# Editing a nanobody against a MazF family protein

The target is a MazF family transcriptional regulator from Pseudonocardiales: MRRGEVWRYRSVIEREGRSPLRLILSADSLIASSSVPTVYGAHFADTDPQSLVAVRVGEFGWANLVEIDRPLRSRLIERVGEATTVEMEQIDNALRATFEL

The starting binder is a nanobody, numbered sequentially rather than by an antibody scheme: QVQLVESGGGSVQAGGSLRLSCAASGNISSLVAMGWFRQGPGKEREGVASIALGYNLAYYTDSVKGRFTISQDNAKNTIYLQMNSLKPEDTAMYFCAGNIDLGKKWGDPAEYDYWGRGTQVTVSS

Backbone model:
Amino acid sequence: MRRGEVWRYRSVIEREGRSPLRLILSADSLIASSSVPTVYGAHFADTDPQSLVAVRVGEFGWANLVEIDRPLRSRLIERVGEATTVEMEQIDNALRATFEL
Amino acid sequence: QVQLVESGGGSVQAGGSLRLSCAASGNISSLVAMGWFRQGPGKEREGVASIALGYNLAYYTDSVKGRFTISQDNAKNTIYLQMNSLKPEDTAMYFCAGNIDLGKKWGDPAEYDYWGRGTQVTVSS
Repeated sequence: MRRGEVWRYRSVIEREGRSPLRLILSADSLIASSSVPTVYGAHFADTDPQSLVAVRVGEFGWANLVEIDRPLRSRLIERVGEATTVEMEQIDNALRATFEL
Repeated sequence: QVQLVESGGGSVQAGGSLRLSCAASGNISSLVAMGWFRQGPGKEREGVASIALGYNLAYYTDSVKGRFTISQDNAKNTIYLQMNSLKPEDTAMYFCAGNIDLGKKWGDPAEYDYWGRGTQVTVSS
């Protein structure tokens, strides 16, 4: 697991119409830590939210930076792809806008 | 308290180019996004392109992707719309809009707080 990968999340309760995907946002050094059981992830939207802080990532949908959660690693069950370098540059800019950095 | 002034509209043949400018003045420190909307004859106002100020994030309606480019100057008080490969369907009054809420939709005119008076773009076949 590395920053910028797209993983399938298994929720406790299935929610219809909601993507099970997460874009991994945590730094690689935190992802590699055995002391940290969670990672930060952005939710995906299946339709364009028209948000200034949502970024299209390949065929996975829109990574929505107002919807960041902290899933347990054990619930991220399958790597389904990764964002490109250009897409991650846009994700980084959207994160800076979201957190006023 | 924010004034938006558009310029650069005019008439052009199909396939031509125009560059619109929008200068923001007044109490501009609260602006987080600016964008371009257009209203054609007998149509509703629609979003064209928007930019999150200072973050190099731009969004476009599908019909202008690859033809139009929104940009911001270094002073962050002026935005531009470079319109290339213009079509008769692009004929409209173009409005500059400003937003103080980053959580709103970029393409919905009801969600913008400040508006310019518009500049006409006419594309003849």

None of these binders was made or assayed; all structures and binding effects are computed predictions.

## Round 1: S50A/G103N/G107R

Would the S50A/G103N/G107R variant bind better or worse than the starting design?

Prediction: Better, and it becomes the baseline.

Neither CDR3 glycine has a lasting contact with the target. In their place, Asn103 hydrogen-bonds to target Ser51 and rests against Val66, while Arg107 forms a salt bridge with target Asp48 and lies against Gln50. In CDR2, Ala50 grazes target Leu52, where serine had no stable contact. Backbone hydrogen bonds also appear from binder Asn56, Ala58 and Leu102 to target Asn93, Gln90 and Ser51, respectively. Giving the target's polar loop complementary partners probably helps, though no single edit can take the credit.

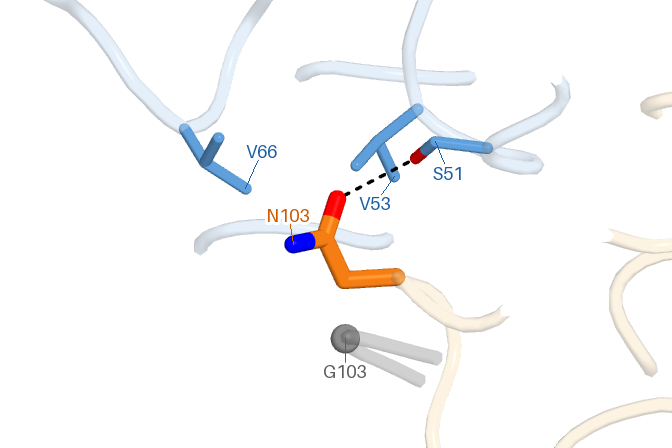
G103N beside target Ser51, Val53 and Val66, with the old side chain gray, the new one orange and target residues blue. Each close-up shows one of several predicted models, with close polar atoms joined by dashes; a bond that most other predictions lack is treated as absent in the text.

## Round 2: I51W/Y55R/N103I

True or false: I51W/Y55R/N103I weakens binding.

Prediction: True, it becomes weaker, and the baseline stands.

Binder Tyr55, in CDR2, lies against Arg96 and Ala97 of the target helix and has a backbone hydrogen bond to Asn93. Arginine instead meets target Ala97 and Glu100 and bonds to the Leu101 backbone. Binder Ile103 cannot supply asparagine's hydrogen bond to target Ser51 and only brushes Val66, while binder Trp51 loses a faint contact with target Leu52. Any of these changes could contribute.

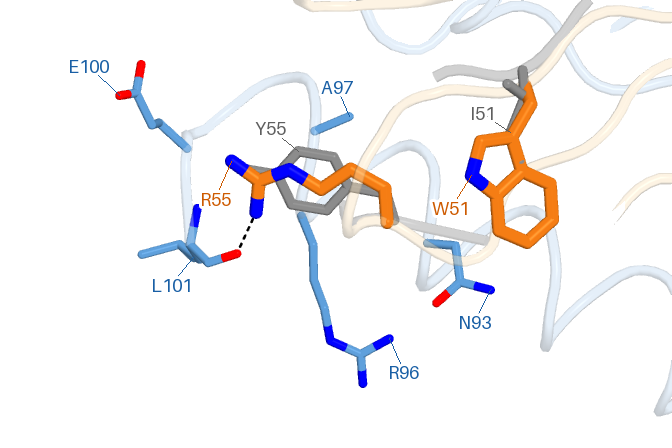
Y55R and I51W, with target Asn93, Arg96, Ala97, Glu100 and Leu101.

## Round 3: A52D/Y55H

Is A52D/Y55H an upgrade over the baseline?

Prediction: No, it is a large downgrade, and neither edit is kept.

The variant cannot be placed reliably on the target, so its contacts are unknown. In the baseline, binder Ala52 lightly touches target Leu52, so aspartate may bring a charge too near a hydrophobic side chain. Histidine at binder position 55 would also offer the target helix a smaller, more polar ring.

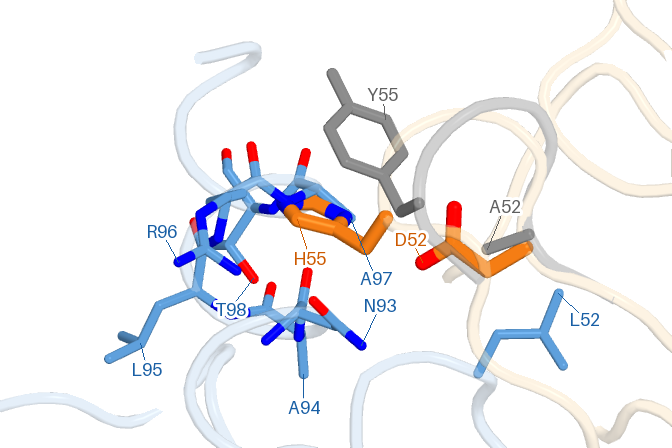
Y55H and A52D laid onto the baseline's pose, with target Leu52 and Asn93 through Thr98.

## Round 4: Y55R

How does the Y55R variant bind compared with the baseline?

Prediction: It binds far more weakly, so Tyr55 stays.

Arginine still lies against target Arg96 and Ala97, and trades the Asn93 hydrogen bond for one to the Leu101 backbone. Elsewhere, binder Leu102 loses its bond to target Ser51, and binder Arg107 comes off target Gln50. Here the loss belongs to one edit. A flexible, positive side chain plausibly fits beside target Arg96 less well than tyrosine's neutral ring. The contacts do not explain why round 2, which includes this edit, suffers less.

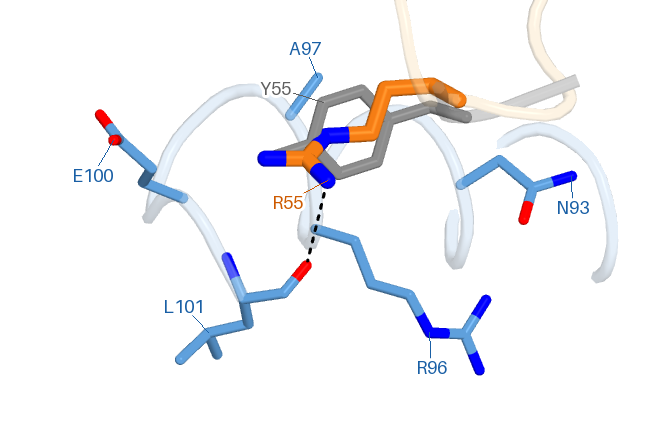
Y55R, with target Asn93, Arg96, Ala97, Glu100 and Leu101.

## Round 5: Y55L/Y59F

Does Y55L/Y59F make the nanobody bind better?

Prediction: No, it binds much worse, and both tyrosines stay.

No trustworthy model of this complex emerges, so any explanation rests on the baseline. There, binder Tyr59 sits against target Leu52 and hydrogen-bonds to the backbone of Leu52 and Ala54. Phenylalanine lacks the hydroxyl for those bonds, while leucine at binder position 55 removes the flat ring facing the target helix.

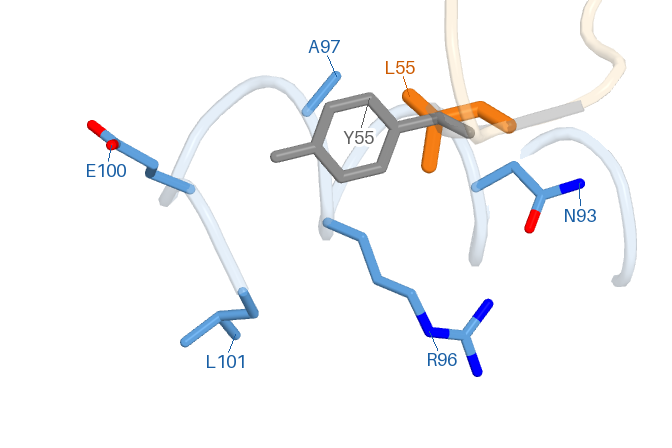
Y55L, with target Asn93, Arg96, Ala97, Glu100 and Leu101.

## Round 6: D108Y

Is D108Y likely to reinforce the interaction?

Prediction: No, it likely leaves it as is, and the edit is not kept.

Binder position 108, in CDR3, only skims target Gln50 as either aspartate or tyrosine, which may explain its tolerance. Binder Leu102 and Asn103 lose their hydrogen bonds to target Ser51, suggesting that those bonds are not decisive alone.

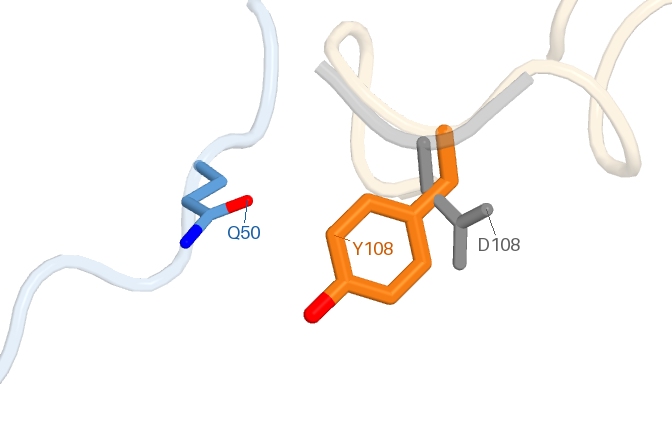
D108Y beside target Gln50.

## Round 7: Y59D/L102G

Would the Y59D/L102G variant bind better or worse than the baseline?

Prediction: Worse, so the baseline is unchanged.

Binder Leu102 nestles against target Leu52, Val53 and Ala97, and its backbone bonds to Ser51 and Leu52. Glycine keeps none of this. Binder Asp59 gives up tyrosine's packing and hydrogen bonds and puts a negative charge near target Asp48. Binder Ala50 and Ala52 close in on target Leu52, but CDR2's backbone bonds from Asn56 and Ala58 disappear. Lost hydrophobic contact and charge repulsion are both plausible causes.

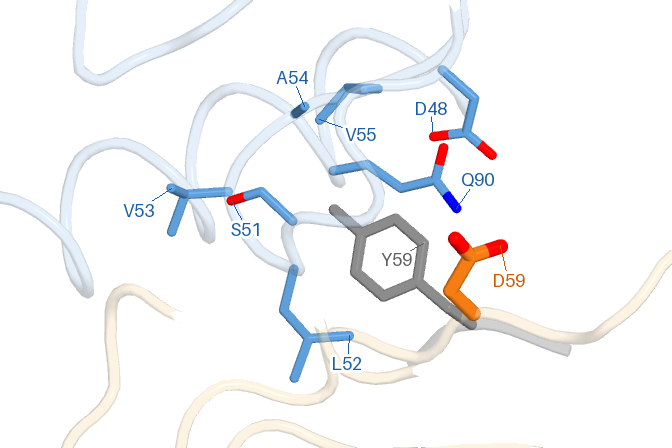
Y59D, with target Asp48, Ser51 through Val55, and Gln90.

## Round 8: N103R

True or false: N103R weakens binding.

Prediction: True, it becomes weaker, and Asn103 stays.

Arginine preserves the contact with target Val66 but not the hydrogen bond to Ser51, and binder Ala58 loses its bond to target Gln90. Since round 6 sheds the Ser51 bond without evident cost, asparagine's overall fit may matter more than that bond alone.

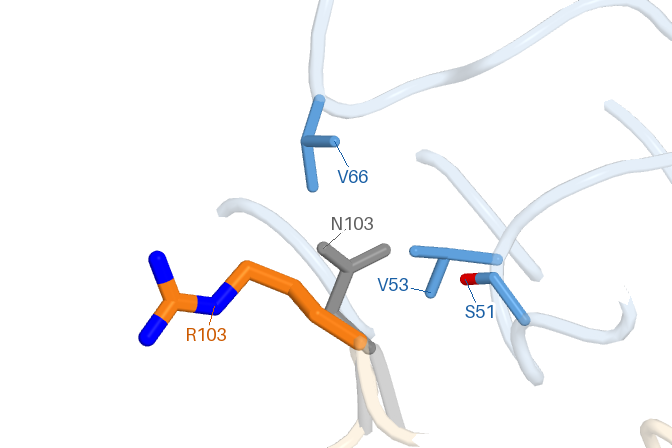
N103R, with target Ser51, Val53 and Val66.

## Round 9: Y55F/N103S

Is Y55F/N103S an upgrade over the baseline?

Prediction: No, it is a steep downgrade, and both edits are dropped.

Binder Phe55 still covers target Arg96 and Ala97 but lacks the backbone bond to Asn93. Binder Ser103, shorter than asparagine, scarcely reaches target Ser51 and Val66. The salt bridge to target Asp48 also goes, along with backbone bonds to Gln90 and Ser51. These small edits seem to unsettle the wider interface, though their effects cannot be separated.

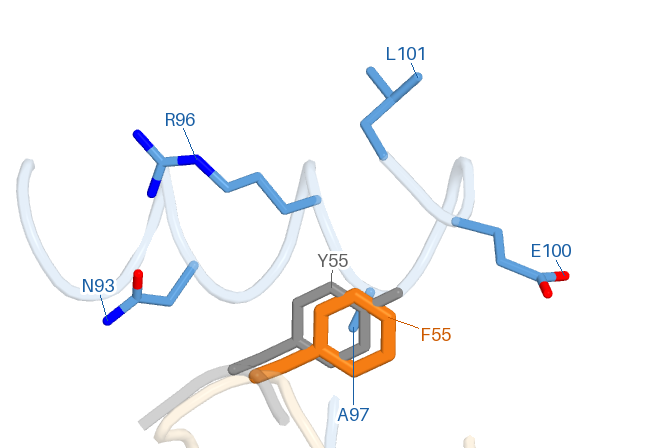
Y55F, with target Asn93, Arg96, Ala97, Glu100 and Leu101.

## Round 10: K104R/Y112W

How does the K104R/Y112W variant bind compared with the baseline?

Prediction: It binds more tightly and becomes the new baseline.

Both CDR3 positions are peripheral. Binder Lys104 brushes target Gln50, Ser51 and Leu52, and arginine brushes only Gln50 and Ser51. Neither aromatic residue at binder position 112 holds a target contact. Binder Arg107 does gain a backbone hydrogen bond to target Gln50, so the pair may act indirectly by adjusting CDR3's shape.

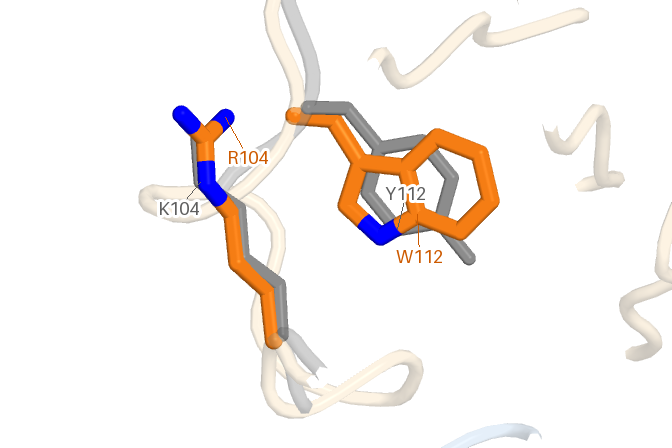
K104R and Y112W, with no target residue near enough to draw.

## Round 11: A50L/L57W/Y59F

Does A50L/L57W/Y59F make the nanobody bind better?

Prediction: No, it binds far worse, and the baseline holds.

Binder Leu50 presses on target Leu52, which alanine only grazed. Binder Trp57 keeps leucine's contacts with target Gln90, Asn93 and Ala94, reaches Leu52 and Val55, and bonds to the Leu52 backbone. However, binder Phe59, while touching target Ser51 and Leu52, loses tyrosine's hydrogen bonds, and binder Trp106 leaves target Leu52. The added bulk may displace better contacts, and the missing hydroxyl may add to the cost.

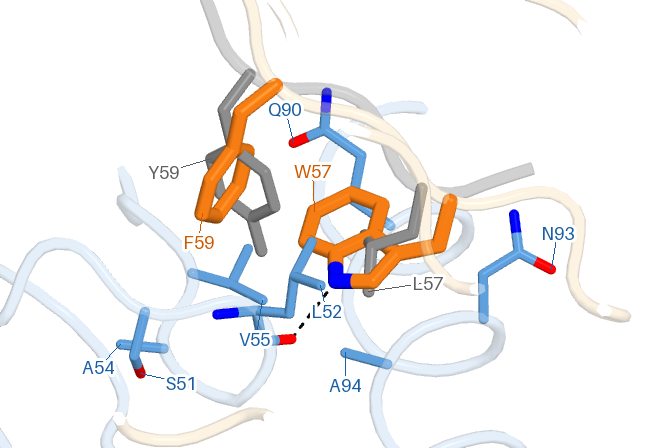
L57W and Y59F, with target residues including Leu52, Ala54, Val55 and Gln90.

## Round 12: A58I/L102I

Is A58I/L102I likely to reinforce the interaction?

Prediction: No, it likely undermines it, so neither edit is kept.

At binder position 58, either side chain has only a glancing contact with target Gln90. Binder Ile102 retains the backbone pairing with target Leu52 and the packing against Leu52 and Val53, but loses Ala97 and the Ser51 bond. Binder Arg107 also loses its backbone bond to target Gln50. Leucine's shape may span the target's loop and helix better.

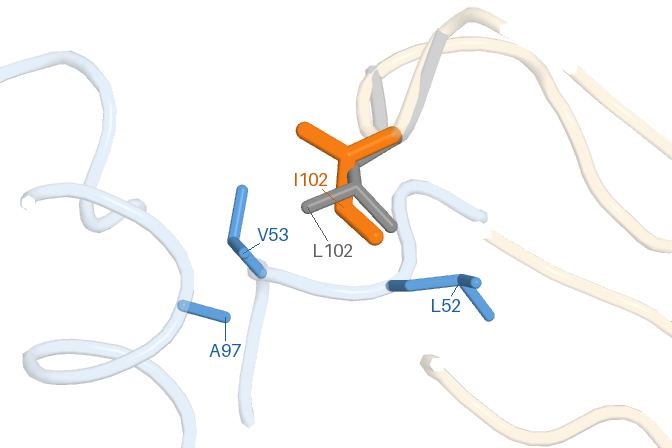
L102I, with target Leu52, Val53 and Ala97.

## Round 13: L102Y/R107M

Would the L102Y/R107M variant bind better or worse than the baseline?

Prediction: Much worse, and both edits are discarded.

Binder Tyr102 keeps leucine's hydrophobic partners and backbone pairing, though not the bond to target Ser51. Uncharged binder Met107 still lies against target Gln50 but loses the hydrogen bond to it and the salt bridge with Asp48. Binder Asn56 also lets go of target Asn93. The missing charge pair is a reasonable suspect, but so is tyrosine's bulk.

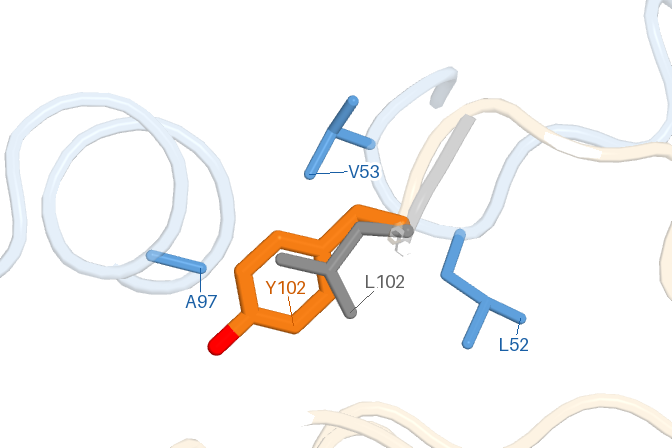
L102Y, with target Leu52, Val53 and Ala97.

## Round 14: I51R

True or false: I51R weakens binding.

Prediction: False, it becomes stronger, and Arg51 joins the baseline.

This CDR2 position makes only marginal contact with target Leu52 before and after. No new contact appears, and binder Tyr55 loses its backbone bond to target Asn93, so that bond seems dispensable. The gain belongs to this edit, but the contacts do not explain it.

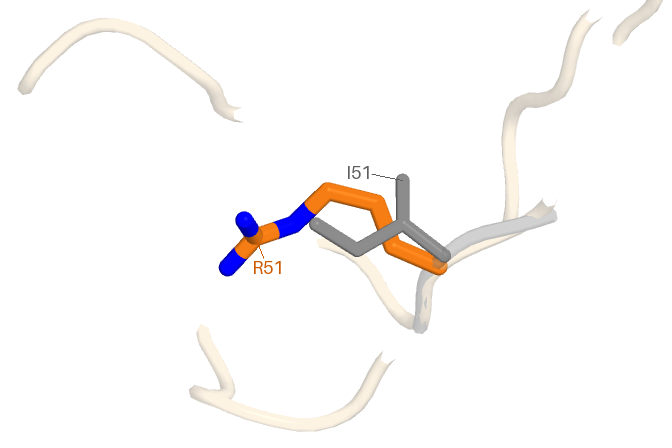
I51R, with no target residue near enough to draw.

## Round 15: N103Y/W106Q

Is N103Y/W106Q an upgrade over the baseline?

Prediction: No, it is a major downgrade, and the baseline stays.

Binder Tyr103 meets target Val53 as well as Val66 but gives up the Ser51 hydrogen bond. Binder Gln106 keeps tryptophan's backbone pairing with target Gln50, while its packing shifts from Gln50 and Leu52 to Ser51 and Leu52. CDR2 loses its hold on target Gln90, and binder Tyr59 loses its bond to target Leu52. Reshaping CDR3 appears to disturb the neighboring loop too.

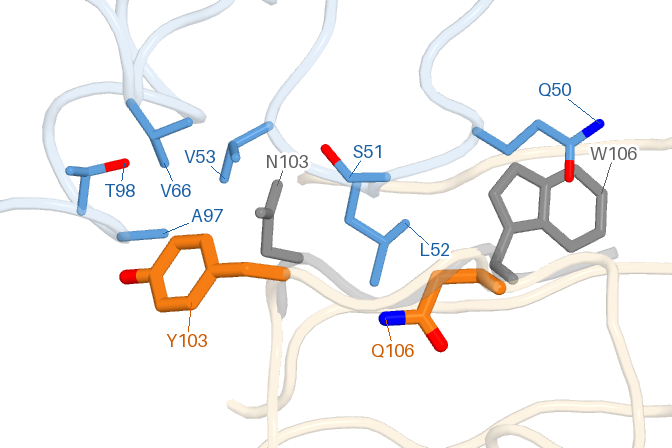
N103Y and W106Q, with target residues including Gln50 through Val53 and Val66.

## Round 16: A33Y/Y59H/W106F

How does the A33Y/Y59H/W106F variant bind compared with the baseline?

Prediction: It binds far more weakly, and none of the edits is kept.

In CDR1, Tyr33 leans on target Leu52, which alanine hardly reached. Binder Phe106 preserves tryptophan's contacts and adds target Ser51. Binder His59 stays against target Leu52 but makes none of tyrosine's hydrogen bonds. CDR2 again releases target Gln90, and binder Leu102 loses its backbone pairing. Extra packing apparently cannot replace this hydrogen-bond network.

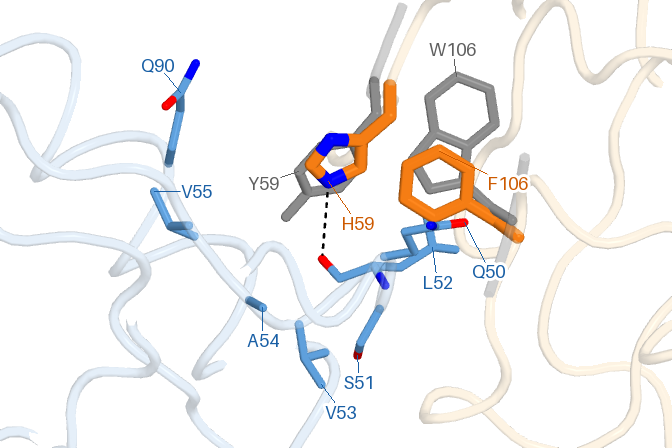
Y59H and W106F, with target Gln50 through Val55 and Gln90.

## The design with S50A/I51R/G103N/K104R/G107R/Y112W

The best design combines rounds 1, 10 and 14. Its interface is modelled confidently, and it is predicted to bind far better than the start.

Its sequence is: QVQLVESGGGSVQAGGSLRLSCAASGNISSLVAMGWFRQGPGKEREGVAARALGYNLAYYTDSVKGRFTISQDNAKNTIYLQMNSLKPEDTAMYFCAGNIDLNRKWRDPAEWDYWGRGTQVTVSS

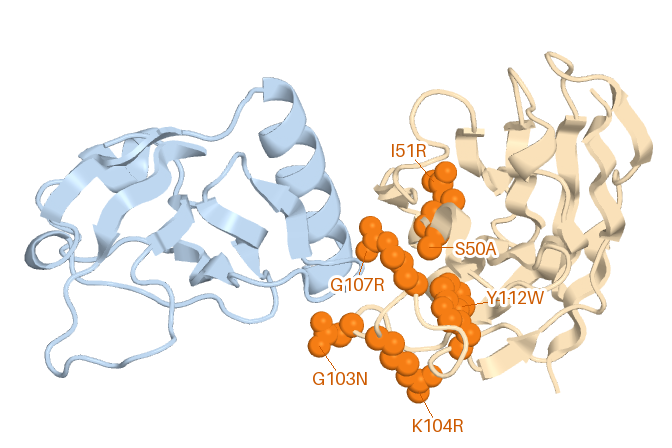
The whole final complex, with the target pale blue, the binder pale orange and side chains that differ from the start as orange spheres.

## What this target wants from a binder

The predictions favor a binder that holds both the target's Asp48 to Val53 loop and its Gln90 to Ala97 helix. In CDR2, that means Tyr55's ring and hydrophobic Leu57 against the helix, backbone hydrogen bonds from Asn56 and Ala58, and Tyr59's hydroxyl reaching the backbone of target Leu52 and Ala54.

In CDR3, they favor leucine at 102 to bridge loop and helix, compact polar asparagine at 103, Lys105 and aromatic Trp106 against target Gln50, and positive Arg107 opposite target Asp48. Binder Arg51 and the Arg104/Trp112 pair are also favored, despite little direct contact.

Every variant replacing binder Tyr55, Tyr59, Leu102, Asn103 or Trp106 is predicted to bind worse, although only Y55R and N103R isolate the effect. The predictions also caution against acidic residues at binder positions 52 and 59, removing the charge at 107, and adding bulk around target Leu52 at the expense of existing hydrogen bonds.